Editing a minibinder against F420H(2):quinone oxidoreductase

The target is F420H(2):quinone oxidoreductase from Stenotrophomonas.

Target sequence: MLRAVAYRSVAVPGIDAPRLERIVHGAQRFNRMAGVTGAMLFDGARFLQYIEGPEDGIEGAIGRIRSSSDHERLHMLGDSVIETRRFPSWDMSCLMQPNTVLDRLFVAPWGSMDRSLDPAGNPVGGLLLLRRLID

Starting minibinder: MEETFFAANNREALEAALRFVRRRAAEVPNPTIVPELEDGTLTVDIIDPDGEVAHRITIFGVD

Predicted complex (target, then binder):
């Protein structure tokens, strides 16, 4: 059984490329041990994070995310059971994106992470939008 | 400039990251592609004809 969660947060001031690199590298080390895969977006001020994995791995990752000094004002966007990983290749991926992309993702539905696939309809699910950026 | 980081978990993931690099390069007219490998980290700069780095992709876990 796999669990997926999505979070948004406000980055502390001063997150530059070298610090972002260290954030991703740290996530890599933890996620590999925990069986967690995922993706992160950063717009210079805000993060969106999506993680997926076994229940105990996700609980550990959530604890790590909550205690991180790289951000504050953590807010859950979604939490659900999933059948298959969406980012199986990545201990973590992180893309810098314009704030308009994050704005759209923040208002998208995340509650049914396997099903929001209507390209012409509303609402388009947050997970589909996120997956398209890496695809 | 767009930055992307990948922490790959197997060799197939490296191939997927390289396909991502090719897709980003296709978005730039006449790009110059500059790979640098150091200590298991591959950094790829995609440079436009004006000499600006349009994309930087960093891939951890390259053996």
């Amino acid at each position: 059984m796999l669990r997926a969660v999505a979070y948004r947060s406000v980055a502390v001031p001063g997150i530059d490329a070298p610090r972002l690199e260290r954030i991703v590298h740290g996530a890599q080390r933890f996620n590999r041990m925990a069986g967690v895969t995922g993706a992160m977006l950063f717009d210079g001020a805000r993060f969106l994070q999506y993680i997926e994995g076994p229940e105990d791995g996700i609980e550990g990752a959530i604890g790590r995310i909550r205690s991180s000094s790289d951000h504050e004002r953590l807010h859950m966007l979604g939490d659900s059971v999933i059948e298959t990983r969406r980012f199986p290749s990545w201990d973590m991926s992180c893309l810098m994106q314009p704030n308009t992309v994050l704005d759209r993702l923040f208002v998208a539905p995340w509650g049914s992470m396997d099903r929001s696939l209507d390209p012409a309809g509303n609402p388009v699910g947050g997970l589909l939008l996120l997956r398209r950026l890496i695809d | 400039m767009e930055e992307t980081f990948f922490a790959a978990n197997n060799r197939e993931a490296l191939e997927a990251a390289l396909r991502f690099v090719r897709r980003r390069a296709a978005e730039v007219p006449n790009p110059t592609i500059v790979p640098e490998l150091e200590d298991g980290t591959l950094t790829v700069d995609i440079i436009d004809p004006d000499g600006e780095v349009a994309h930087r992709i960093t891939i951890f876990g390259v053996d």

All structures here are predicted, and the binding outcomes are computed from their interfaces rather than measured.

1. A7F with N9R is predicted to weaken binding sharply relative to the starting design, our initial parent. Binder A7, in the first strand, lies against target Q28 and makes backbone hydrogen bonds with D91 and M92. In the following loop, N9 hydrogen-bonds to the backbone of target P88 and S89. Both replacements are bigger, but the variant has no reliable placement on the target, so the cause is unclear.

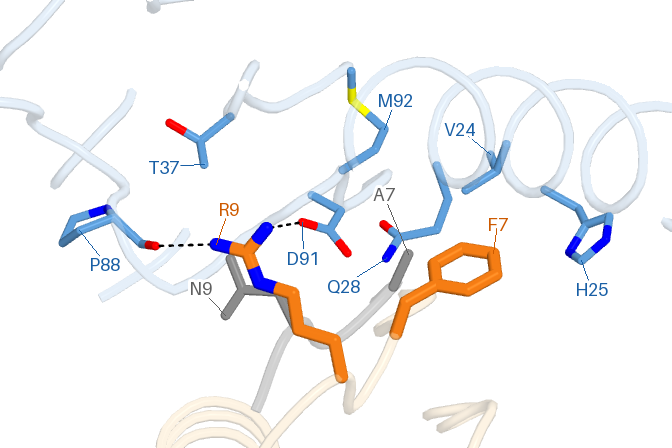
A7F and N9R with target Q28, P88, D91 and M92; in close-ups, old side chains are gray, new ones orange and target residues blue. Here and below, any dashes link polar atoms that lie close in one sampled model; the text goes by what most predictions agree on, which may be fewer bonds.

2. For F5S plus F60D, the predicted effect is strongly negative. Binder F5, in the first strand, rests on target L20, E21, V24 and C94, while F60, in the fourth, covers E21, V24 and H25. Small polar side chains probably cannot replace those rings, and aspartate could also repel target E21.

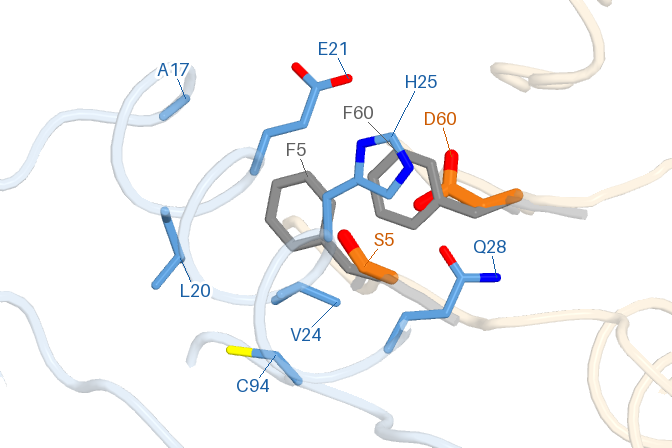
F5S and F60D laid onto the parent's pose, with target L20, E21, V24, H25 and C94.

3. Combining A7F, N9R and A13S makes the design much less likely to bind, by the model. Binder A13, in the helix, sits against target S89 and W90, and serine would make that contact more polar. The other two edits already fared badly without it, so all we learn is that A13S does not rescue them.

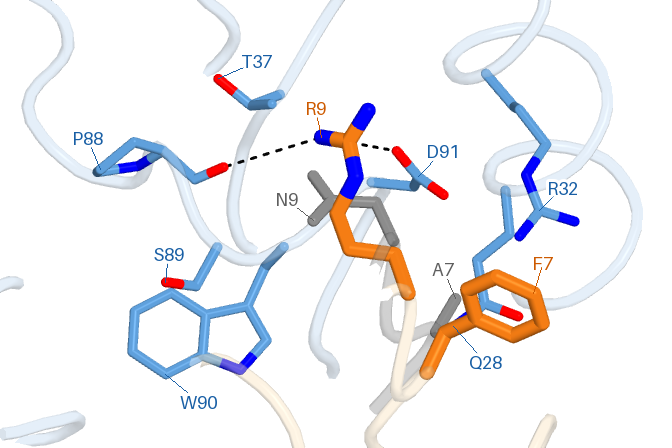
N9R and A7F with target Q28, R32, S89 and D91.

4. A8M and R23G together are expected to reduce affinity greatly. The binder's loop residue A8 touches target W90, and its backbone hydrogen-bonds to R32. Binder R23 reaches from the helix to target D135 and hydrogen-bonds to its backbone. Glycine removes that side chain and tends to loosen helices, while methionine may crowd the loop.

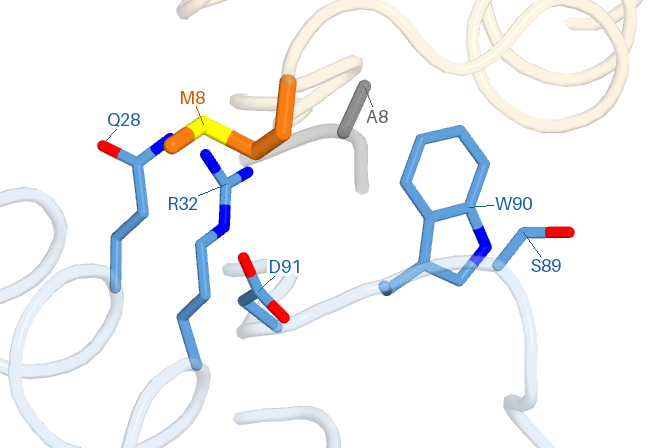
A8M laid onto the parent's pose, with target R32, W90 and D91.

5. With E2L and F20W, predicted binding is far weaker. Near the start of the binder's first strand, E2 hydrogen-bonds to target Q97, which leucine's side chain cannot do. The helix residue F20 nestles against target L95 and I134, where tryptophan may be too large. No convincing complex emerges to tell these effects apart.

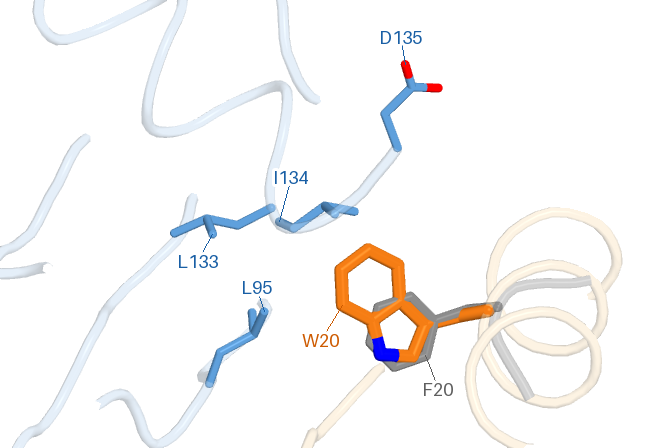
F20W laid onto the parent's pose, with target L95, L133 and I134.

6. Pairing F20W with V44I also has a strongly negative predicted effect. Binder V44, in the third strand, makes no lasting contact with the target. Two poor variants now share F20W, which suggests that target L95 and I134 suit the smaller ring, although V44I could be disturbing the binder's own fold.

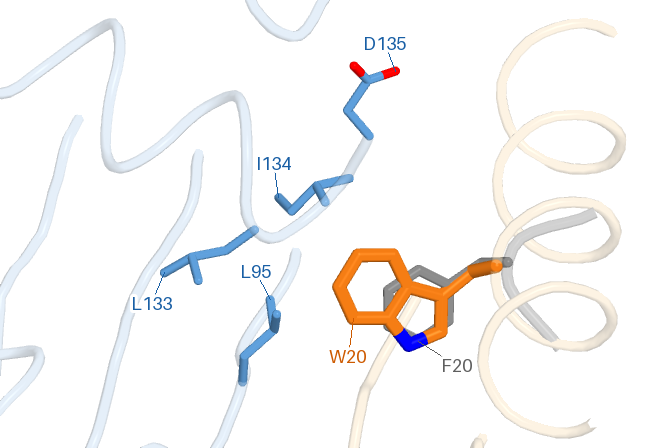
F20W laid onto the parent's pose, with target L95, I134 and D135.

7. A8P plus A13Q is predicted to weaken binding severely. Both binder alanines lie against target W90. Proline restricts the loop's backbone and might disturb its hydrogen bond to target R32, while glutamine needs much more room than a methyl group. My inference is that the space around W90 is tight.

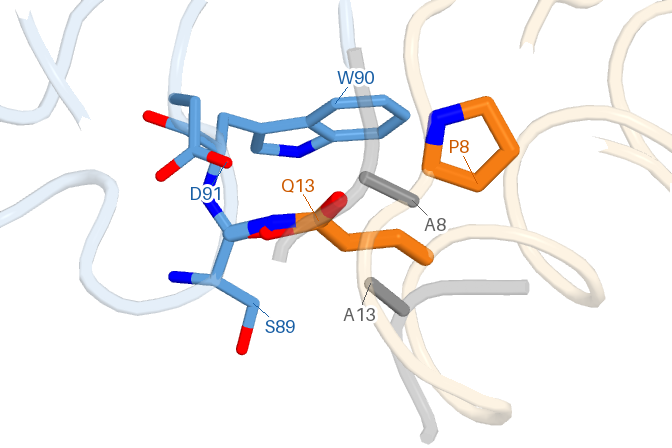
A13Q and A8P with target S89, W90 and D91.

8. The variant carrying A7R, N9F and A17I is far less likely to bind, by the model. Arginine would bring positive charge to the binder's contact with target Q28, and phenylalanine cannot make N9's side-chain hydrogen bonds. Binder A17 faces target W90 from the helix, where branched isoleucine may fit poorly. Any of these could contribute.

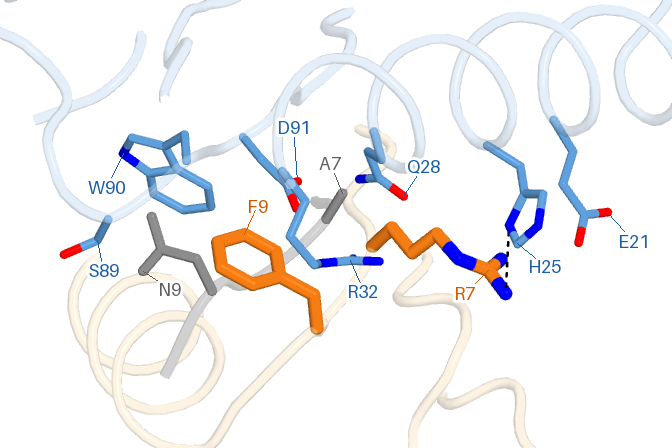
A7R and N9F with target H25, Q28, R32, S89 and D91.

9. E3W with F5I is expected to reduce affinity by a wide margin. Binder residues 3 and 5 make backbone hydrogen bonds with target M96 and C94, respectively, pairing the two strands. Tryptophan adds considerable bulk beside M96. Isoleucine keeps position 5 hydrophobic but may not span target L20, E21 and V24 as the flat ring does.

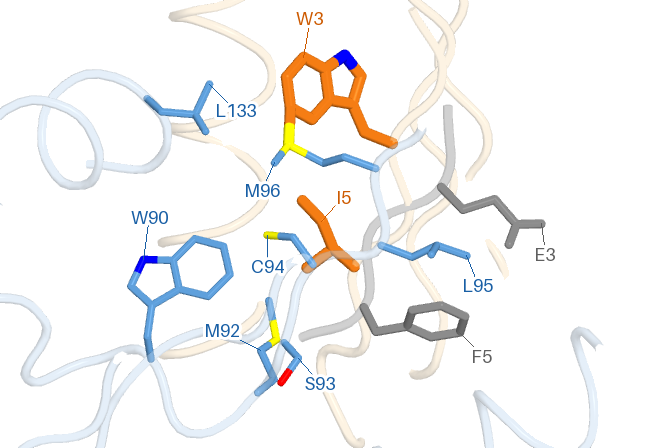
F5I and E3W with target S93, C94, L95 and M96.

10. Next come T4I and A7F, and the predicted effect is strongly negative. Binder T4 leans on target L95, so isoleucine looks chemically reasonable: it is branched like threonine and more hydrophobic. Yet the model cannot place the variant with confidence. The parent's contacts do not explain this, and neither edit is isolated.

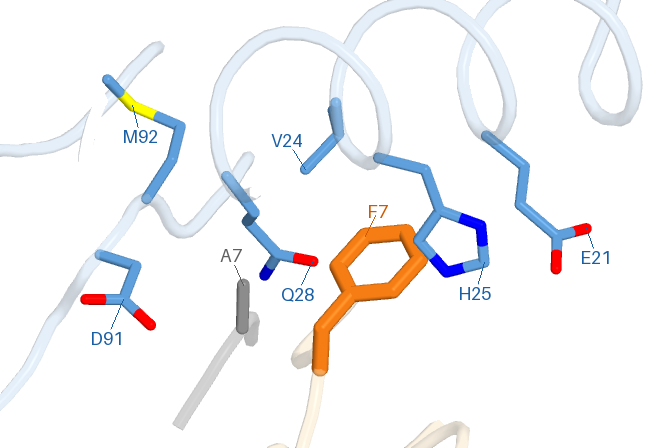
A7F with target V24, H25, Q28, D91 and M92.

11. A7F, A13Q and I47T together are predicted to weaken binding greatly. A13Q again puts a long polar side chain where a methyl group meets target S89 and W90. Binder I47, in the third strand, has no persistent target contact, so threonine there would presumably act through the fold. The starting design is still the parent.

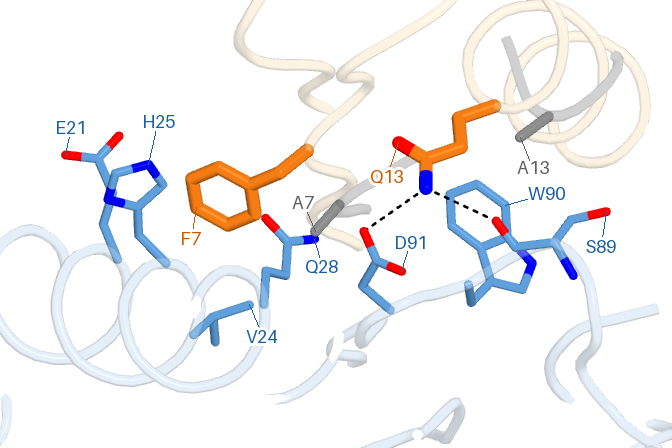
A7F and A13Q with target H25, Q28, S89 and W90.

12. The combination of E2L, E3L and A7F is expected to enhance affinity. Binder L2 trades the hydrogen bond to target Q97 for side-chain packing with M96 and Q97. L3 keeps its backbone pairing and contact with target M96 and also reaches A17 on the target's helix. F7 spreads across target V24, H25 and Q28, though the backbone bonds to D91 and M92 are gone.

Elsewhere, binder A8 loses its contacts with target R32 and W90, N9 now hydrogen-bonds to target R32 and D91, and R23 gains a salt bridge with target D135. Broader hydrophobic coverage plausibly outweighs the losses. Since A7F fared poorly in other combinations, it may need the leucines, but no edit can be credited alone. All three carry forward in the new parent.

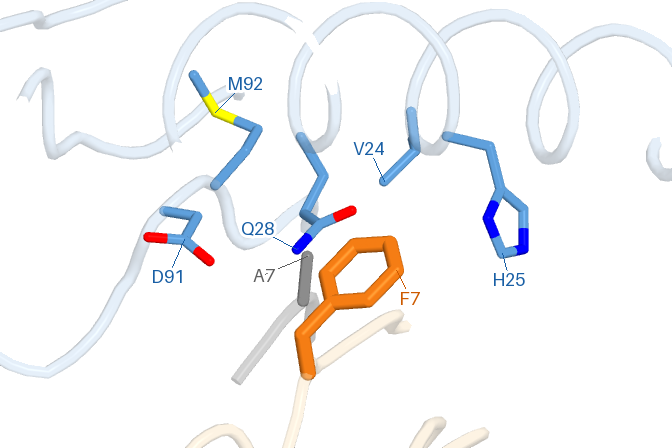
A7F with target V24, H25, Q28, D91 and M92.

13. Adding M1P, T4A and F60R leaves the design much less likely to bind than the new parent, by the model. The binder's terminal M1 only grazes target M96. Alanine would shrink T4's contact with target L95, and arginine replaces the ring lying against target E21 and H25. One might expect a salt bridge to E21, but no dependable bound arrangement appears.

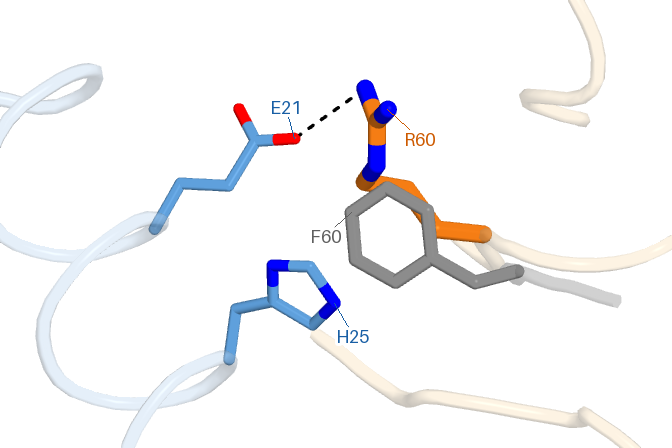
F60R with target E21 and H25.

14. For F7L with F60N, the model predicts a steep drop in affinity. These edits remove both binder rings that meet target H25, with F7 also covering V24 and Q28, and F60 covering E21. Leucine is smaller and not flat, and asparagine is polar, so lost coverage of this helix is a reasonable explanation.

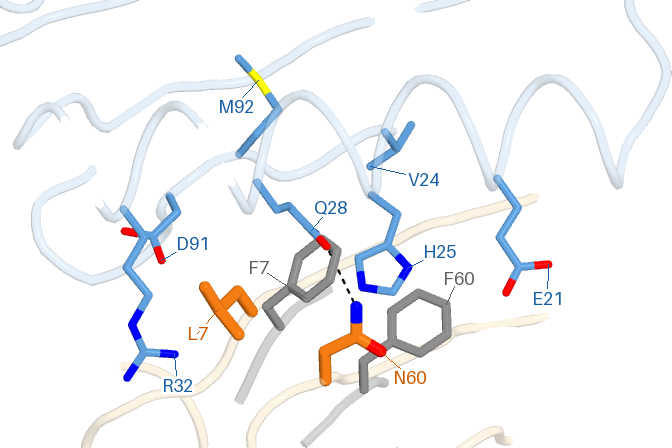
F7L and F60N with target E21, V24, H25 and Q28.

15. N9R plus A54V is predicted to strengthen binding. Binder N9's hydrogen bonds to target R32 and D91 give way to an arginine that lies along D91 and forms a salt bridge with it. Binder R23 meanwhile loses its salt bridge to target D135. Position 54, in the fourth strand, has no regular target contact before or after, though valine may help stabilize the strand.

The new charge pair is the visible explanation, but it is not isolated from A54V. Notice that A7F and N9R, so unfavorable in variant 1, now coexist in a better design alongside L2, L3 and V54. Both new edits join the parent.

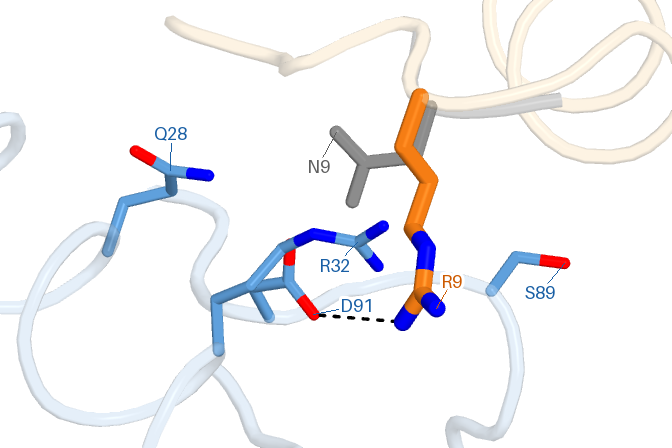
N9R with target R32, S89 and D91.

16. With F6S, F7Y and R9H, the predicted effect is strongly negative. Binder F6 lies against target W90 and S93 from the first strand; serine still touches W90 and hydrogen-bonds to S93, but offers much less surface. Y7 retains target Q28 while losing V24 and H25. H9 contacts target R32 and D91, with a hydrogen bond to D91 replacing the salt bridge. Binder L2 and T4 also lose target Q97 and L95, respectively. The new hydrogen bonds apparently cannot make up for all this.

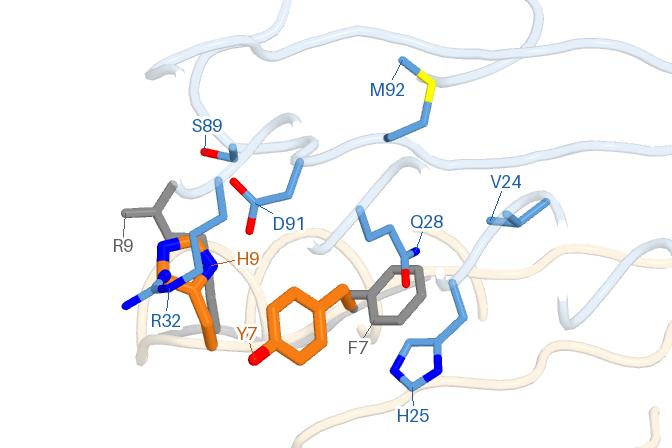
F7Y and R9H with target V24, H25, Q28, R32 and D91.

17. L3V, R9M and A17L together are expected to reduce affinity substantially. Valine may be too short to reach target A17 as binder L3 does, and neutral methionine cannot form a salt bridge with target D91. The binder's own A17 now only brushes target W90, and leucine could crowd that spot. With no trustworthy placement, these remain guesses, and the parent is kept.

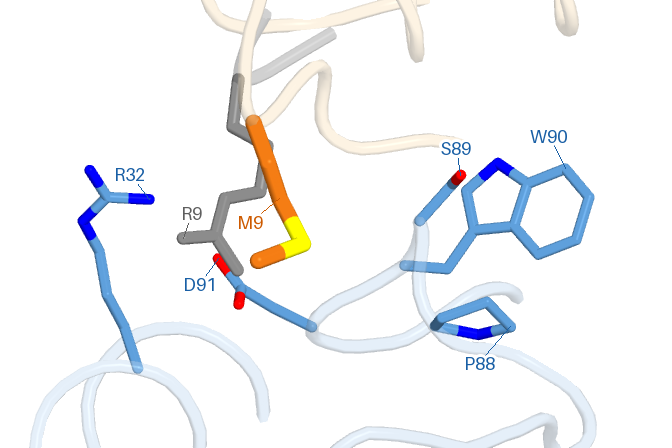
R9M with target R32, S89, W90 and D91.

The best design overall is variant 15, carrying E2L, E3L, A7F, N9R and A54V. Its interface is confidently modelled, and its predicted binding is far stronger than that of the starting design.

Final sequence: MLLTFFFARNREALEAALRFVRRRAAEVPNPTIVPELEDGTLTVDIIDPDGEVVHRITIFGVD

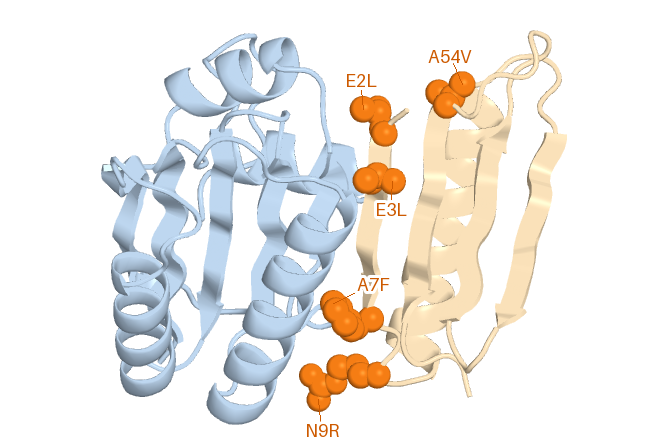
The whole final complex, with the target pale blue, the binder pale orange and side chains that differ from the start as orange spheres.

So what does this target want? The predictions favor a binder strand that pairs with target C94 and M96 through the backbones of positions 5 and 3. Along that strand, they favor leucines at 2 and 3 near target M96, with threonine retained at 4 against L95. Phenylalanines at binder positions 5, 7 and 60 cover the target helix from L20 to Q28, while those at 6 and 20 meet target W90 and S93, and L95 and I134, respectively.

At the edges, the predictions favor arginine at binder position 9 opposite target D91, at least alongside the other retained edits, and keep R23 against target D135. Small residues appear to suit the area around target W90, where binder A16 makes contact.

The changes to avoid, by the model, are smaller or polar replacements for the interface phenylalanines, tryptophan at binder position 20, and larger residues at 8, 13 and 17. Every variant combines edits, so these are tendencies, and as A7F and N9R show, the same edit can fare very differently depending on the rest of the binder.